The target was a Paracoccaceae protein annotated as containing the DnaB-binding domain of DNA primase DnaG. The sequence used may represent only part of the protein.

Target sequence: MSTETDTTHDTTGREAVRELVLRPLAASGLQRTKGLTEAEHEAVLKRLADYLSYLSRPSLEALADQILASAGGPKRNQWPSELLVRQMAEALERRPFSEKPIVRSWLASVEGPRAEVAGYLVQLYRHLRQHQRPVLPYDLRQVQQQATDDRRRRRMIEERLRVEQASDEERRWLTSLIEDEALAREIVARGQITRERKAGEVAA

The site spanned several helices and adjoining loops, where prolines and other nonpolar side chains lay among numerous arginines and lysines. The starting design was an acidic, helical minibinder of 71 residues.

Starting sequence: DEIDLSKLSSDQLEFLAFMLELLRYFKENGEDDDDDDGMSFDEEFDSMIVDFDDDEQEDLRYYMRRLERLV

This is the structural model for those sequences.
Amino acid sequence: MSTETDTTHDTTGREAVRELVLRPLAASGLQRTKGLTEAEHEAVLKRLADYLSYLSRPSLEALADQILASAGGPKRNQWPSELLVRQMAEALERRPFSEKPIVRSWLASVEGPRAEVAGYLVQLYRHLRQHQRPVLPYDLRQVQQQATDDRRRRRMIEERLRVEQASDEERRWLTSLIEDEALAREIVARGQITRERKAGEVAA
Amino acid sequence: DEIDLSKLSSDQLEFLAFMLELLRYFKENGEDDDDDDGMSFDEEFDSMIVDFDDDEQEDLRYYMRRLERLV
């Protein structure tokens, strides 16, 4: 029975993992991890394809070499543990999703799109990153006020940039805000995709 | 009532602690609320675990249910 697992929107990252890591290692004769059934190993590889999708193509190539060099068993042809592979990946590139689970989970929930539509998403992201506690009603009011203040400051800095009078600090502040917003939007978008996929699986 | 948490990752433990704090808020401020008027704790929890792998989600549901009894 077919499922909605074939998503074209996120396939570039997962396809790169398959192309640069999974297929080459299989071609090199790498075998399932000791002690796992074939089904269990396939589940590990599926999780790894998702987990590793953030890596650049050069990092995926380097990871494949490191996995092969770390292969276990008497013939050194067995996949290293899933944990070790994840650690190798993190050493190569910092995860864009390496934020604490509270930050990722809140933004991936229905709370993320609400913040995006209302215009306080980046402030919510920063609040969660800094405080790492549930966002209660009084916290939310402070987050929304910060969003109002930040919109004013952004307009002022953008005007100063237009006339080439923005300070280095002002430029860094704006760049940081834009970068944080992009990270937060990616978490929200991935959470939306996952929730929509699960809703489709129930309907099927 | 002993709950064995040794199978959970540090991320899962941190997440459960976070959700317990949220649960306590719901119980203190919404113990009499109409469950159908807004998002329940269970709905918030289910919405928030989507960022975890499917196996992790099942573990988190199992442990959260047991921990809810203690709060």

All structures and binding effects described here were computed rather than measured.

## Step 1: Position 52

The first mutation put tryptophan in place of Phe52, a binder loop residue that rested on target Pro101. It was computed to be favorable and entered the working design. Trp52 kept the proline contact and added a hydrogen bond to target Ser105, suggesting that the indole NH supplied a polar interaction unavailable to phenylalanine.

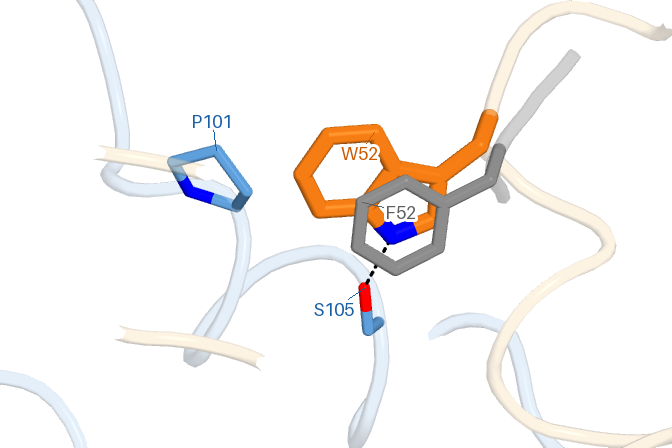
Tryptophan in place of Phe52 near target Pro101 and Ser105, with the old side chain gray, the new one orange and target residues blue. Each close-up shows one of several predicted models, with close polar atoms joined by dashes; the text goes by what most predictions agree on, which may be fewer bonds.

## Step 2: Position 56

Aspartate was tried in place of Glu56, which grazed target Arg14 from the binder's third helix. The prediction hardly changed, and glutamate stayed. Asp56 formed a salt bridge with Arg14, but an exposed ion pair may gain little over contact with water.

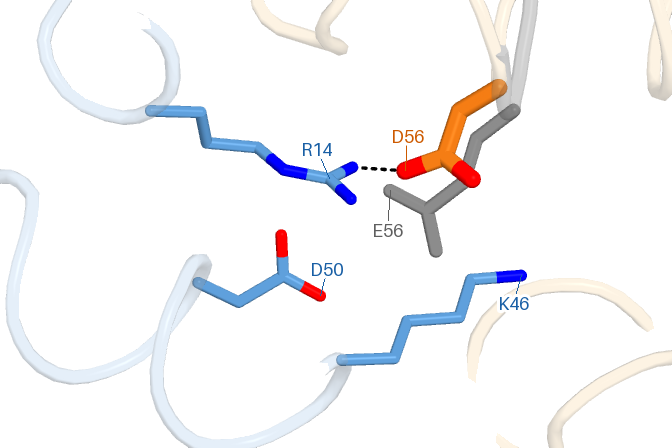
Aspartate in place of Glu56, with target Arg14, Lys46 and Asp50.

## Step 3: Positions 21 and 53

This step combined tyrosine in place of Glu21 with threonine in place of Asp53. Glu21, on the first helix, paired with target Arg133 and lay against Pro134, while Asp53 only brushed target Thr12 and Arg14. The variant came out far behind in the prediction and was discarded. Tyr21 retained the proline contact without the salt bridge, Thr53 made no lasting contact, and the binder shifted. The lost ion pair was a likely cause, although the mutations were not separated.

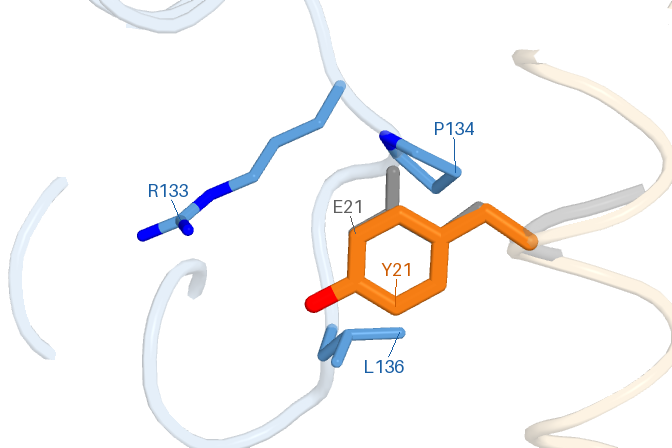
Tyrosine in place of Glu21 near target Arg133, Pro134 and Leu136, with the old binder superimposed on the new pose.

## Step 4: Position 21

Arginine in place of Glu21 reversed the charge facing target Arg133. This was predicted to destabilize the complex greatly, so glutamate remained. Arg21 still touched target Pro134 but set a positive charge beside Arg133. Both replacements at this position thus pointed to a need for the carboxylate.

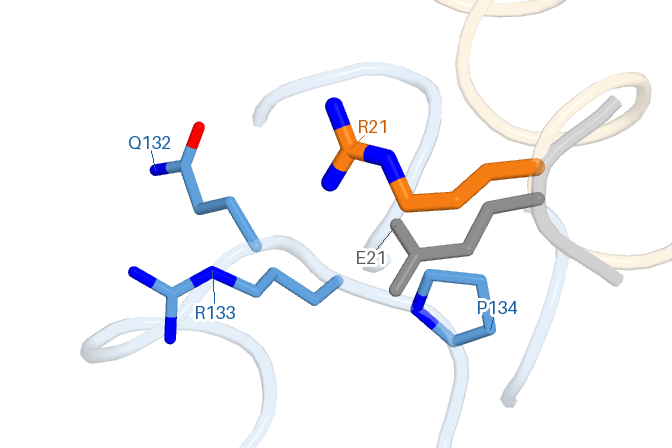
Arginine in place of Glu21, with target Gln132, Arg133 and Pro134.

## Step 5: Position 14

Leucine was introduced in place of Glu14, a first-helix residue salt-bridged to target Lys100. The mutation was expected to hurt binding and was dropped. Leu14 scarcely reached target Ile102, so it probably gave up a polar interaction without burying much nonpolar surface in return.

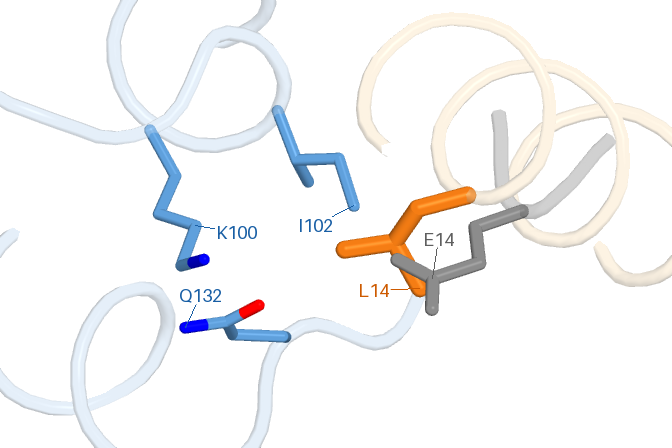
Leucine in place of Glu14, with target Lys100, Ile102 and Gln132.

## Step 6: Positions 48 and 50

The second helix received leucine in place of Met48 and isoleucine in place of Val50. Met48 had contacted target Ser105, Trp106 and Ser109, with a backbone hydrogen bond to Ser105, and Val50 had touched target Thr194 and Arg195. The pair was predicted to stabilize the complex and was carried forward.

Leu48 retained the contacts with Trp106 and Ser109, while the larger Ile50 additionally reached target Ala108 and Lys198. The binder shifted, forming salt bridges from its Asp11 and Asp51 to target Arg95 and Arg190, respectively, and losing the one from its Glu14 to target Lys100. Broader packing and new ion pairs may have outweighed the losses, but neither mutation could be credited alone.

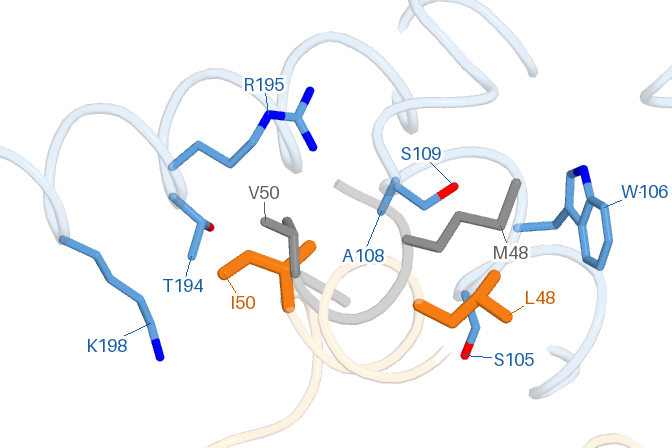
Leucine in place of Met48 and isoleucine in place of Val50, with target Ser105, Trp106, Ala108, Ser109, Thr194, Arg195 and Lys198.

## Step 7: Position 47

Aspartate was tried in place of Ser47, a second-helix residue that touched target Val110 and hydrogen-bonded to its backbone. It was computed to be unfavorable, and serine stayed. Asp47 preserved these interactions and reached target Ser109, but binder Met39 lost Val110 and binder Asp51 lost its bridge to target Arg190. Partly burying a charge at this close contact may have been costly.

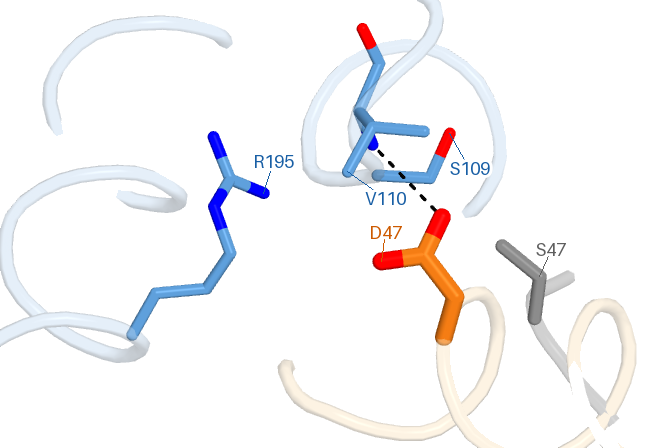
Aspartate in place of Ser47, with target Ser109, Val110 and Arg195.

## Step 8: Positions 18, 36 and 65

Three mutations came together: glutamine in place of Phe18, methionine in place of Asp36 and lysine in place of Arg65. From the first helix, Phe18 had nestled among target Ile102, Trp106, Arg133 and Pro134. Neither Asp36, in a loop, nor Arg65, on the third helix, had a consistent partner. The combination came out ahead in the prediction and became the working design.

Gln18 still touched Ile102 and Pro134 and hydrogen-bonded to the backbone of target Gln132. Met36 settled against target Pro137, while Lys65 remained unengaged. Either the hydrogen bond or the added nonpolar contact could have contributed.

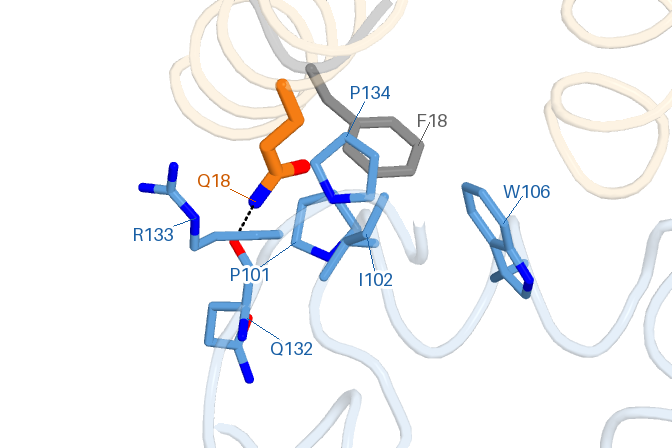
Glutamine in place of Phe18, with target Pro101, Ile102, Trp106, Gln132, Arg133 and Pro134.

## Step 9: Position 39

This step put aspartate in place of Met39, a loop residue lying against target Val110. The mutation was predicted to destabilize the complex and was not kept. Asp39 found no stable partner, and the pose shifted. A short, charged side chain was presumably ill suited to covering valine.

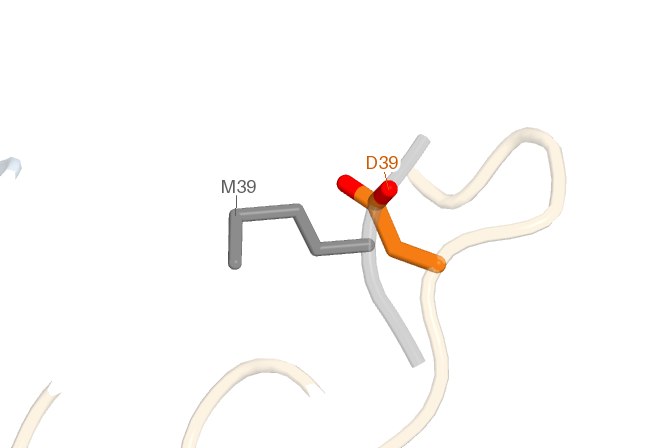
Aspartate in place of Met39, with the old binder superimposed on the new pose and no target residue near enough to draw.

## Step 10: Positions 44 and 54

Histidine in place of Glu44 accompanied glutamate in place of Asp54. Glu44 had sat against the like-charged target Glu111, and Asp54 had paired with target Lys198. The computed effect was neutral, and neither was adopted. His44 made only marginal contact with Glu111, while Glu54 preserved the salt bridge. Any relief of repulsion may have been offset by lost packing.

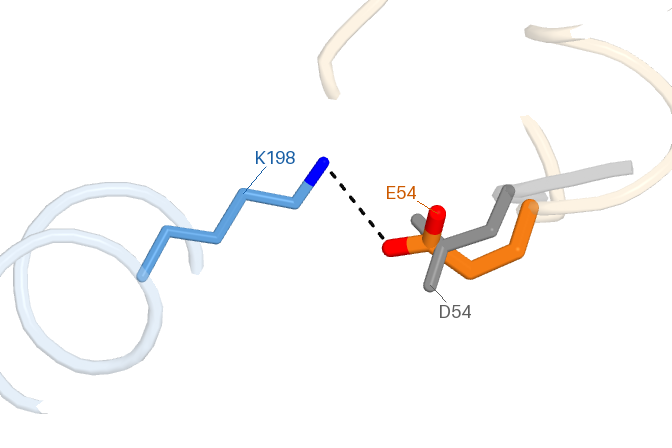
Glutamate in place of Asp54, with target Lys198.

## Step 11: Positions 54 and 56

Glutamate in place of Asp54 was next combined with aspartate in place of Glu56. In the working design, Asp54 bridged to target Lys198 and Glu56 lay near target Asp50. The prediction was essentially level, so the design stood. Glu54 held Lys198 and Asp56 paired with target Arg14, suggesting that either acid length was tolerated.

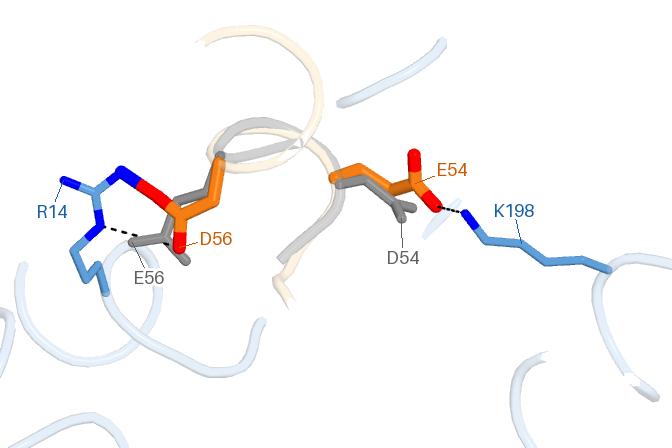
Glutamate in place of Asp54 and aspartate in place of Glu56, with target Arg14 and Lys198 and the old binder superimposed on the new pose.

## Step 12: Position 47

Aspartate in place of Ser47 was revisited in the updated design, where serine still bonded to the backbone of target Val110. It came out behind in the prediction and was set aside. Asp47 kept that bond and gained a salt bridge to target Arg195, but binder Glu14, Leu48 and Asp51 lost packing against target Pro101, Ser109 and Arg190, respectively. The new ion pair apparently did not repay the cost of accommodating the carboxylate.

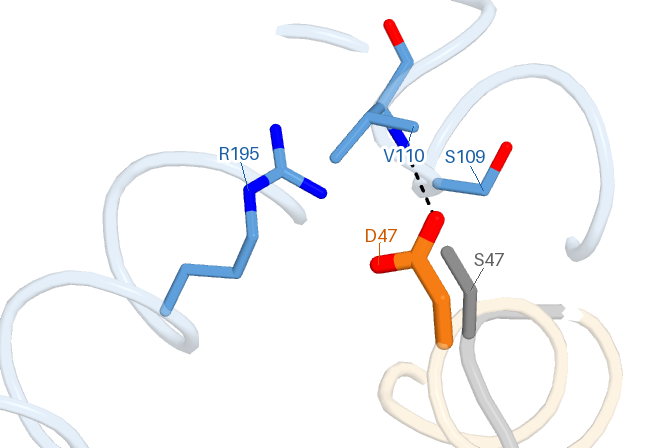
Aspartate in place of Ser47, beside target Ser109, Val110 and Arg195.

## Step 13: Positions 37, 44 and 47

Serine in place of Asp37 and histidine in place of Glu44 joined aspartate in place of Ser47. The original residues had, respectively, paired with target Arg114, abutted target Glu111 and bonded to target Val110. Predicted binding was about the same, and none was retained. Ser37 hydrogen-bonded to Glu111 and Arg114, His44 skimmed Glu111, and Asp47 bridged to target Arg195. Removing two acids may have offset the cost of adding one, although the individual effects were unresolved.

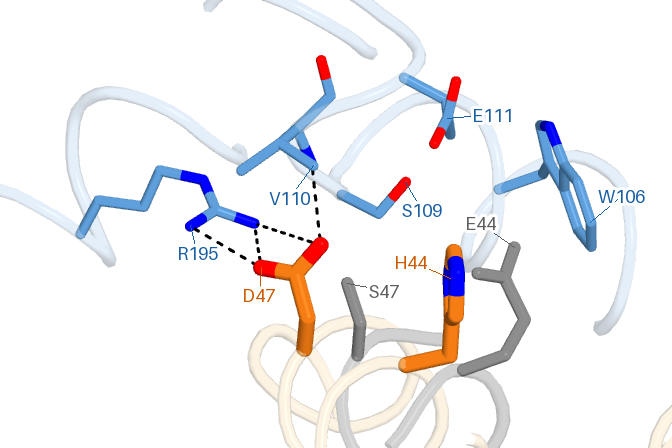
Aspartate in place of Ser47 and histidine in place of Glu44, with target Trp106, Ser109, Val110, Glu111 and Arg195.

## Step 14: Positions 47 and 56

Aspartate was introduced in place of both Ser47, which contacted target Val110, and Glu56, which lay near target Asp50. The pair was expected to hurt binding and was rejected. Asp47 touched target Ser109 and Val110, while Asp56 had no regular partner. In the shifted pose, binder Leu48 and Ile50 lost target Ser109 and Thr194, respectively. Earlier steps made Asp47 the likelier cause.

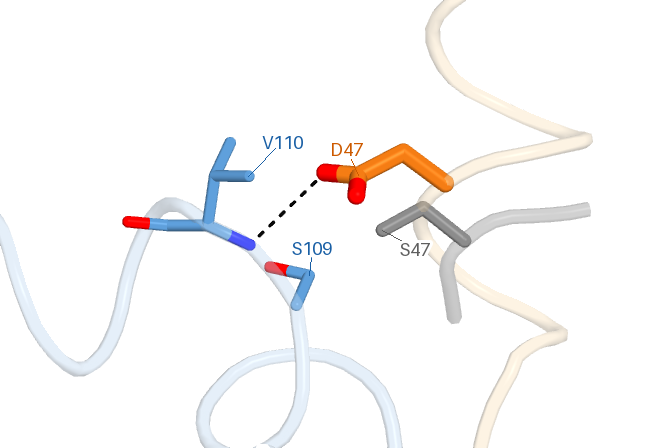
Aspartate in place of Ser47, with target Ser109 and Val110.

## Step 15: Position 56

Aspartate in place of Glu56, the acid near target Asp50, was then tested alone. It was computed to be neutral and was not adopted. Asp56 made no persistent contact, supporting the inference that position 47 accounted for the preceding loss.

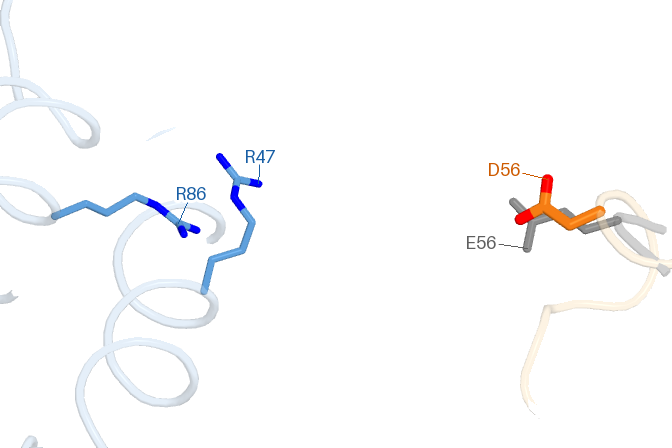
Aspartate in place of Glu56, with target Arg47 and Arg86.

## The resulting design

The best design was that of step 8, carrying Gln18, Met36, Leu48, Ile50, Trp52 and Lys65. It came out far ahead of the start in the prediction, with a confidently modelled interface.

Final sequence: DEIDLSKLSSDQLEFLAQMLELLRYFKENGEDDDDMDGMSFDEEFDSLIIDWDDDEQEDLRYYMKRLERLV

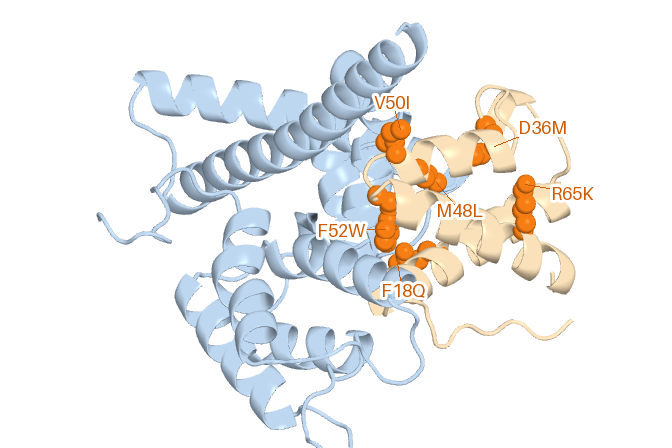
The final complex, with the target pale blue, the binder pale orange and the mutated side chains as orange spheres.

The predictions favored binder acids facing the target's basic residues, most clearly Glu21 opposite Arg133. Binder Asp11, Asp37 and Asp51 also formed salt bridges, and either acid served at position 54. Nonpolar packing complemented these charges, with methionine at 39 covering target Val110 and the Leu48 and Ile50 pair meeting the helices bearing target Trp106 and Thr194. Side chains that could both pack and hydrogen-bond were favored at 52 (tryptophan) and, within a combination that included Met36, at 18 (glutamine).

The predictions argued against removing or reversing the charge at binder position 21, leucine at 14, and aspartate at 39 or 47, where the small, neutral serine was preferred. Even on this basic surface, extra negative charge brought no predicted benefit around target Val110.